Antibody variants against a RelE/ParE family toxin

A tyrosine in one loop of the target, a bacterial RelE/ParE family toxin from a type II toxin-antitoxin system, touches both chains of the antibody Fv that serves as our binder. Every structure and effect on binding described here is computed, and none is measured.

Target: MDIVIESTSGFEKDLDQLGKDDKAITVKKINDCASLFPTQKKHVYRKLHRFPLLSGLNGYESSLYTLKVSQKLRVILAINEDPIFGQVIFTLFRVVKCDDLAKTYQSIAKSLYQEISHHHDREIAQLS

Starting design: VH: EVQLVESGAEVKKPGSSVKVSCKASGDTFKYHLMSWVRQAPGQGLEWMGGIIAVFGQTNYAQKFQGRVTITADESTSTAYMELSSLRSEDTAVYYCARGGSLGVRHRHGGYPMDVWGQGTTVTVSS VL: QSALTQPASVSGSLGQSVTISCTGSSSNIGGGYIVSWYQQHPGKAPNLMIYDSNRSSGVSNRFSGSKSGNTASLTISGLQAEDEADYYCSSYDSSIGQVFGGGTKLTVL

The two are predicted to dock like this:
Amino acid sequence: MDIVIESTSGFEKDLDQLGKDDKAITVKKINDCASLFPTQKKHVYRKLHRFPLLSGLNGYESSLYTLKVSQKLRVILAINEDPIFGQVIFTLFRVVKCDDLAKTYQSIAKSLYQEISHHHDREIAQLS
Amino acid sequence: EVQLVESGAEVKKPGSSVKVSCKASGDTFKYHLMSWVRQAPGQGLEWMGGIIAVFGQTNYAQKFQGRVTITADESTSTAYMELSSLRSEDTAVYYCARGGSLGVRHRHGGYPMDVWGQGTTVTVSS
Amino acid sequence: QSALTQPASVSGSLGQSVTISCTGSSSNIGGGYIVSWYQQHPGKAPNLMIYDSNRSSGVSNRFSGSKSGNTASLTISGLQAEDEADYYCSSYDSSIGQVFGGGTKLTVL
């Protein structure tokens, strides 16, 4: 099982704005999760949390998670266990303060899912 | 609304290469799996390979390994498929298709292809 | 040769139901991988209808999908003239990757 960690430009920008200690612990927490994933997948998922989505994903399930890094910092990441590519991909979207977590998570979810959830929303509207 | 618009029909000689483009409209190209599927005249559908655009990661069907190159340009929301060493049996309609997204869990694998391009006819003849 | 086997053709009368089968192996459908069904009218691109038991957006509830063991089925009830098309199943195969069945021509009588 190959683990690939990919950073978005948003994550890199957030990370560069952190102080040295916050940057170091953020990187450490991410690497700890990735290193444990091949042998302790269930334990890694227990450290991760999802927010409720505003609309359904038409039979799909979200893999957009938040990870506590410190008392004040959270990472927003996706995990794709994709057998087509034979690897697991951790996609790092943002590292933000707790106060900004909910709005940032929902902004990313909208960017990822609006084309999927748009079809679901139209079906619901037609039935009502 | 997502649409995939492919480049125009091509007539090619054996031994040459073809590069087909697929431009995505809408806001989702960056984080999606884009696949290429071909269909020879009177034949079924055949998966050629796919790419995750933002990372450039590819996977190719074994039959096409070594002859196909799939690339993407996220700044223009365009995927490309190049097939080299063309033969007459490569005459087909070449479709691009979108399936899957980063941040979507596929418990048992596979990506249903929910958006398709109109197809690009490639004719290989002397 | 396709890893997924479909009948070459099926037929049914207006208003009746038909079922199209798709048989694979433990390396694909039998492994629990998602099965998708595509409808293709002549000269048109394929259109996603079903993935496992879910309908794609805009697809009539006359279309339903199921699978058991190595076999998946697409059922079309209340047949209409516009249902006449080619139908392809698709899945993931652990040895090959993404695969398609050979296709089934549906004729509406």

Binder residues carry H: or L: for the heavy or light chain, target residues have no prefix, and numbering is sequential along each chain. Each trial makes one change to the incumbent, the best design so far, and is judged against it.

Trial 1, H:Leu102Ser, is predicted to destabilize the complex greatly. This CDR-H3 leucine only grazes Asn80, Thr91, Leu112 and Tyr113, yet with serine the antibody cannot be placed reliably. Its nonpolar bulk may matter more than such light contacts suggest.

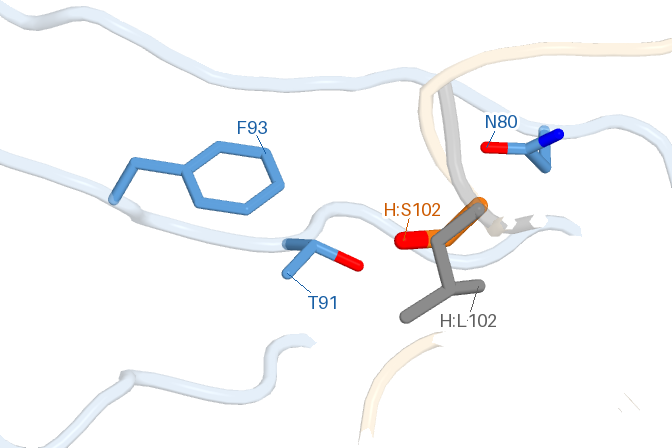
H:Leu102Ser near Asn80, Thr91 and Phe93, with the old side chain gray, the new one orange and target residues blue. In every panel, a dashed line is a polar contact in that particular model; the text counts only contacts that most of the models share.

In trial 2, H:Gly103Arg underperforms badly in silico. The glycine, also in CDR-H3, uses its backbone to hydrogen bond with Ser63, Asn80 and Tyr113. Arginine yields no dependable pose, perhaps because a backbone lying so close leaves little room for a side chain.

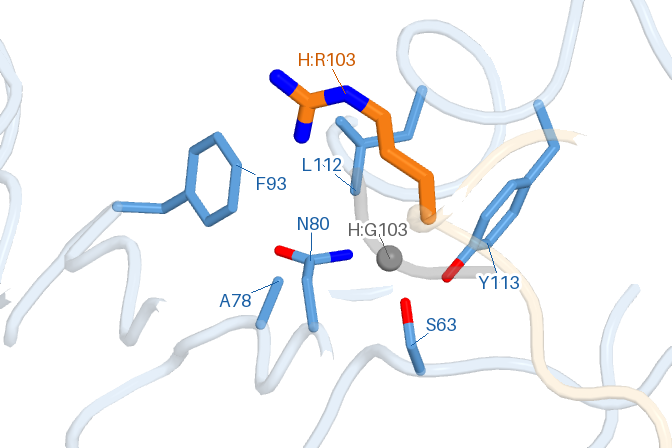
H:Gly103Arg among Ser63, Asn80, Phe93 and Tyr113.

Trial 3 makes H:Tyr31Asp, which is expected to hurt severely. The CDR-H1 tyrosine rests against Phe93 and Leu112, whereas aspartate leaves the docking uncertain. A short, charged group is probably a poor partner for that nonpolar patch.

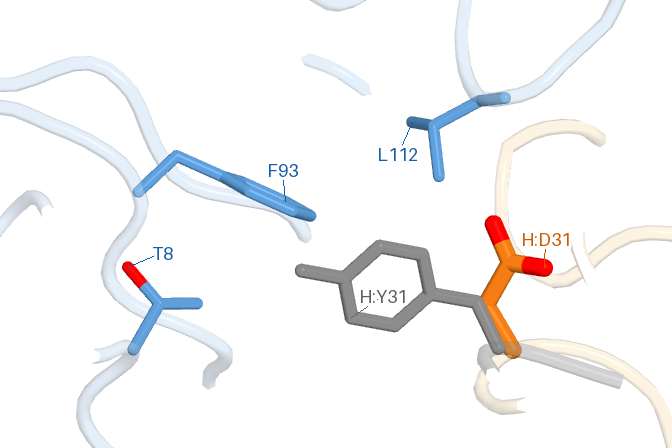
H:Tyr31Asp, laid onto the incumbent's pose, beside Thr8, Phe93 and Leu112.

H:Ile52Arg, in trial 4, is predicted to destabilize the complex. This CDR-H2 position trades packing against Phe85 for a salt bridge with Asp82, while H:Arg105 loses its bridge to Glu61. The new charge pair apparently does not repay those losses.

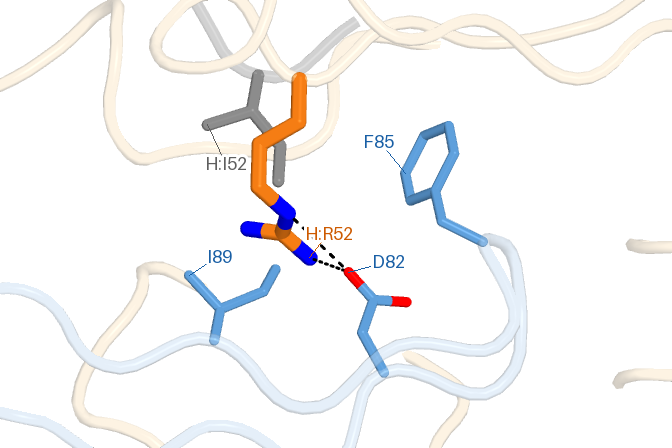
H:Ile52Arg with Asp82, Phe85 and Ile89.

Trial 5, H:Leu102Trp, underperforms by a wide margin in silico. Leucine's glancing contacts give way to an unreliable model of the complex. Since serine also fares poorly, the position seems to need a particular size and shape.

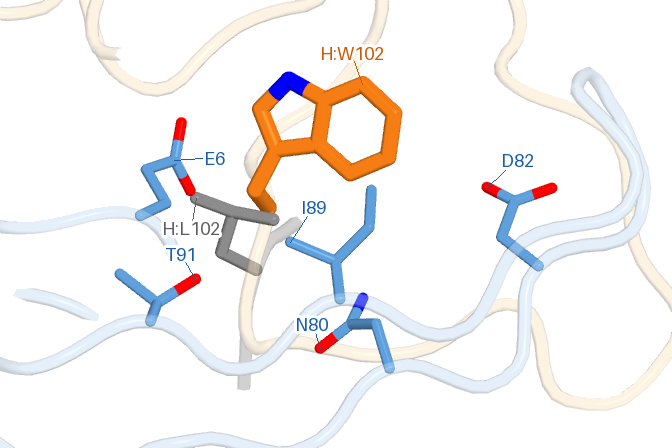
H:Leu102Trp near Asn80, Asp82, Ile89 and Thr91.

With H:Arg107Tyr, trial 6 is expected to make little difference. The CDR-H3 arginine merely brushes Glu61 and the tyrosine finds no consistent partner, so little appears to be at stake. The starting design remains the incumbent.

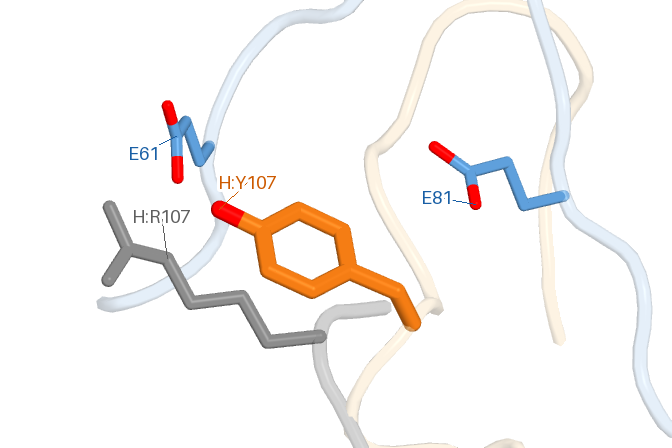
H:Arg107Tyr alongside Glu61 and Glu81.

Trial 7 introduces H:Tyr31His and is predicted to destabilize the complex strongly. Where tyrosine covers Phe93 and Leu112, histidine gives no trustworthy arrangement. Its ring is aromatic too, but may be too small and polar for this patch.

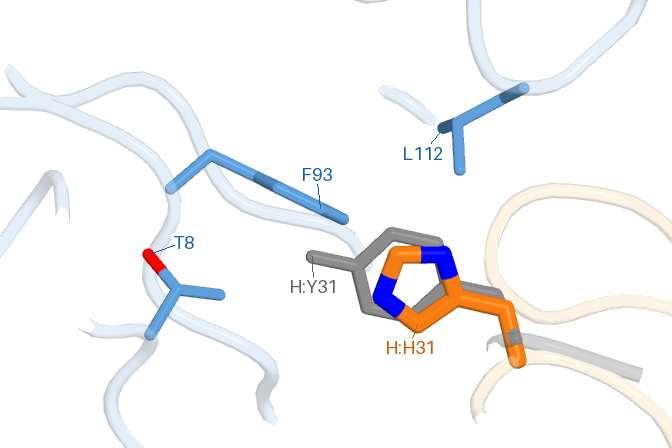
H:Tyr31His beside Thr8, Phe93 and Leu112.

L:Tyr51Asn, in trial 8, roughly ties the incumbent in silico and is not kept. The framework tyrosine hydrogen bonds with Asn58 and lies against Tyr60, while asparagine scarcely reaches Tyr60. The contacts do not explain why this loss is tolerated.

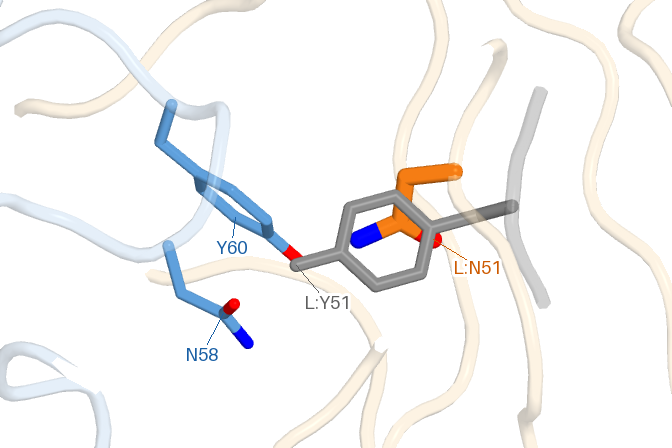
L:Tyr51Asn with Asn58 and Tyr60.

Trial 9, H:Gly103Phe, is expected to hurt. The backbone keeps its bonds to Ser63 and Tyr113 but not Asn80, and the ring meets Ala78, Thr91, Phe93 and Leu112. The antibody shifts: H:Phe55 reaches Ile89, and the backbones of H:Leu102 and L:Arg55 bond to Asn80 and Asn58, respectively. Meanwhile H:Tyr31 loses Phe93 and Leu112, and H:Val2 loses Glu115. Making room for the ring seems to cost more than it returns.

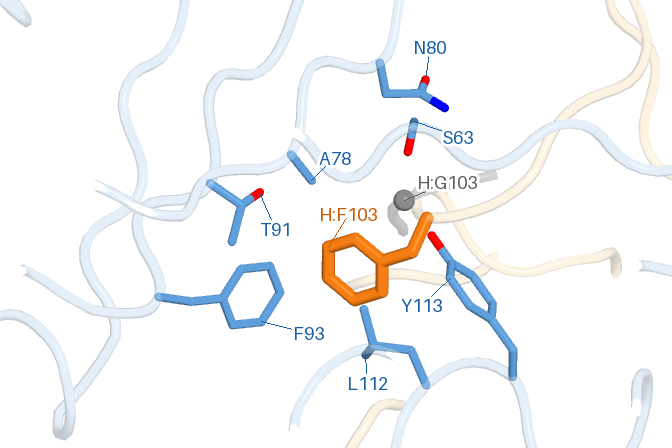
H:Gly103Phe among Ser63, Ala78, Thr91, Phe93 and Leu112.

Trial 10, H:Tyr111Ala, is predicted to stabilize the complex, and the variant becomes the incumbent. The CDR-H3 tyrosine presses against Asp82 and Ile84, whereas alanine only skims Ile84. Elsewhere, H:Leu33 gains contact with Ile84, H:Asn59 meets Gly86, and H:Gln57 hydrogen bonds with Glu6. Removing the ring plausibly lets neighbouring loops settle closer, so a residue that makes contacts can still be in the way.

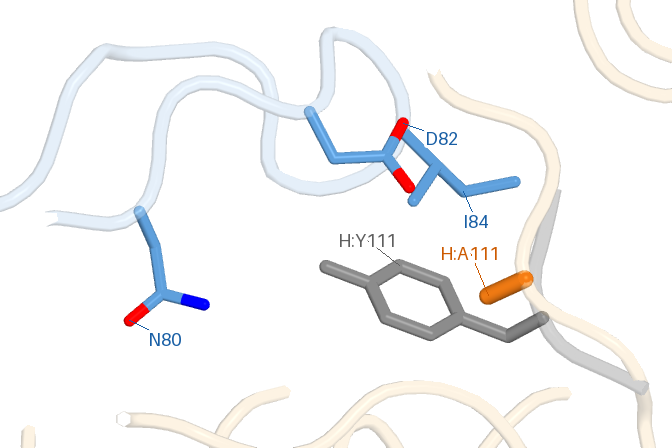
H:Tyr111Ala near Asn80, Asp82 and Ile84.

In trial 11, H:Gln57Leu outperforms the incumbent in silico and is carried forward. This CDR-H2 position exchanges its hydrogen bond with Glu6 for packing against Ile89, on a target strand. Water competes for surface hydrogen bonds, so covering a nonpolar side chain may be worth more.

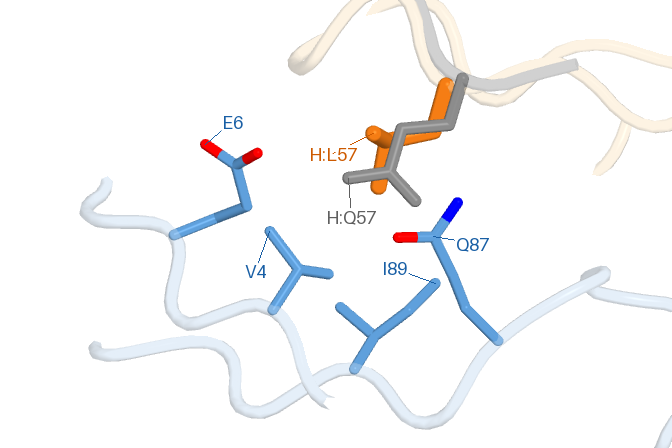
H:Gln57Leu with Val4, Glu6, Gln87 and Ile89.

H:His106Lys, the change in trial 12, is expected to hurt a great deal. In the incumbent, this CDR-H3 histidine contacts Tyr60 and Phe85 while its backbone bonds to Asp82. Lysine retains only a faint touch on Tyr60. A flexible, charged chain probably cannot replace a compact ring beside these aromatic residues.

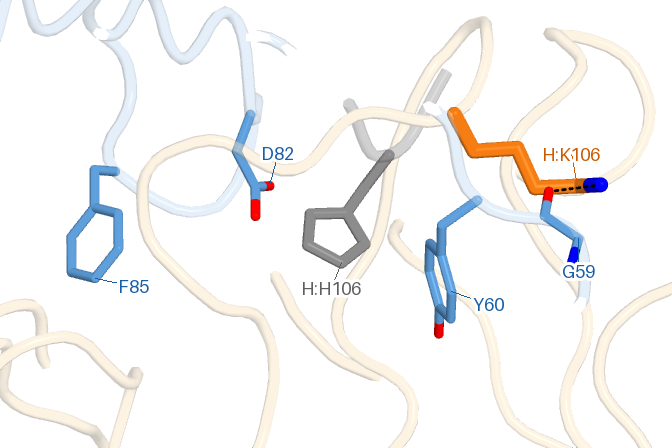
H:His106Lys beside Tyr60, Asp82 and Phe85.

Trial 13, H:Leu102Tyr, is predicted to destabilize the complex sharply. The leucine now sits against Asn80 and Ile89, and with tyrosine no convincing pose emerges. Together with serine and tryptophan, this suggests a space suited to a medium-sized aliphatic group.

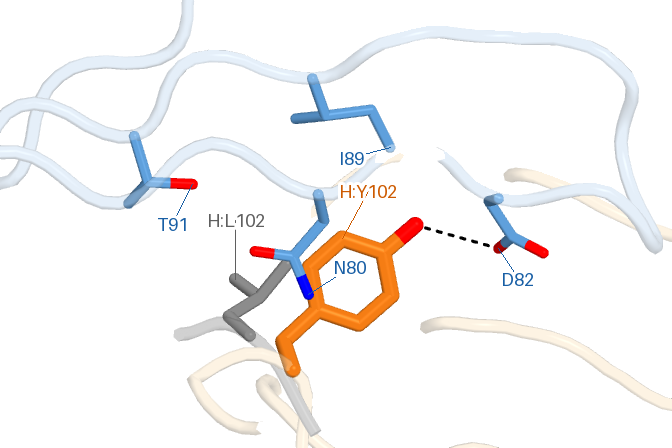
H:Leu102Tyr near Asn80, Asp82, Ile89 and Thr91.

In trial 14, H:Gly103Ile heavily underperforms in silico. Glycine still bonds to Ser63, Asn80 and Tyr113, but isoleucine leaves the antibody's placement in doubt. As with arginine and phenylalanine, the likely cause is crowding or a backbone shape that glycine adopts most easily.

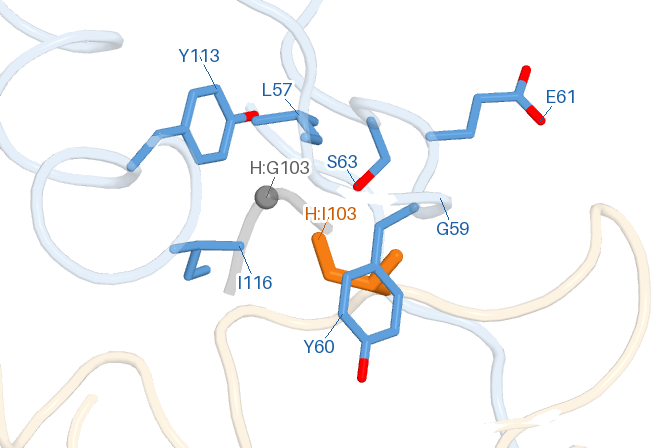
H:Gly103Ile, laid onto the incumbent's pose, with Tyr60, Ser63, Tyr113 and Ile116.

Trial 15 makes L:Gln98Tyr, which is expected to help and is kept. Both residues contact Ile84 from CDR-L3, although a broad ring may cover it better. The backbone of H:Ala111 also gains a bond to Asp82, while H:Trp47 loses contact with Ile84 and H:Arg105 loses a hydrogen bond to Tyr65. The contacts alone do not settle the source of the gain.

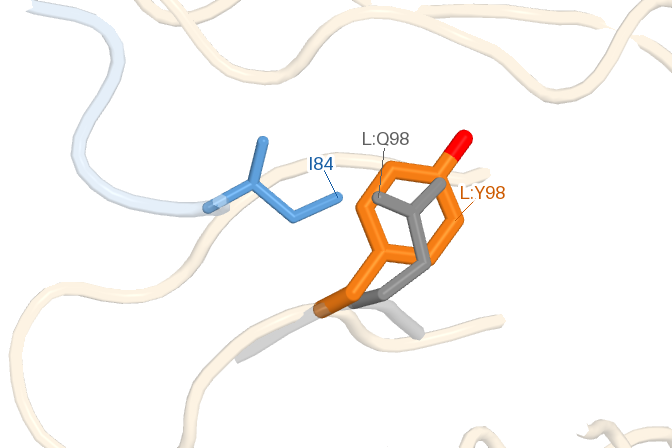
L:Gln98Tyr beside Ile84.

The best design overall is H:Tyr111Ala/H:Gln57Leu/L:Gln98Tyr. It far outperforms the starting design in silico, and its interface is predicted with confidence.

Final design: VH: EVQLVESGAEVKKPGSSVKVSCKASGDTFKYHLMSWVRQAPGQGLEWMGGIIAVFGLTNYAQKFQGRVTITADESTSTAYMELSSLRSEDTAVYYCARGGSLGVRHRHGGAPMDVWGQGTTVTVSS VL: QSALTQPASVSGSLGQSVTISCTGSSSNIGGGYIVSWYQQHPGKAPNLMIYDSNRSSGVSNRFSGSKSGNTASLTISGLQAEDEADYYCSSYDSSIGYVFGGGTKLTVL

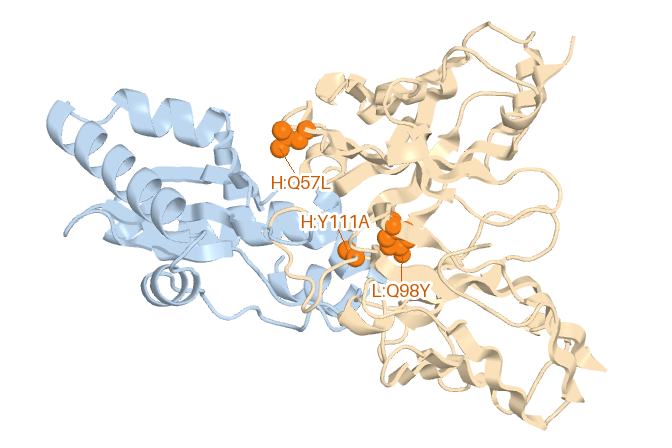
The whole final complex, with the target pale blue, the binder pale orange and side chains that differ from the start as orange spheres.

What the predictions favor at this site is a CDR-H3 that lies close enough to bond through its backbone to Glu61, Ser63, Asn80 and Tyr113. Among the residues tried, they prefer the minimal H:Gly103, the aliphatic H:Leu102 and the compact ring of H:His106 against Tyr60. H:Arg105 supplies a salt bridge to Glu61, though no trial tests it alone.

Around that loop, the predictions favor nonpolar cover: H:Tyr31 on Phe93 and Leu112, H:Ile52 on Phe85, H:Leu57 on Ile89 and L:Tyr98 on Ile84, with the small H:Ala111 beside Asp82. H:Arg107 and L:Tyr51 each tolerate the one replacement tried. The changes to avoid are added bulk at H:Gly103, a small polar or large aromatic residue at H:Leu102, and charged or more polar replacements for H:Tyr31, H:Ile52 and H:His106.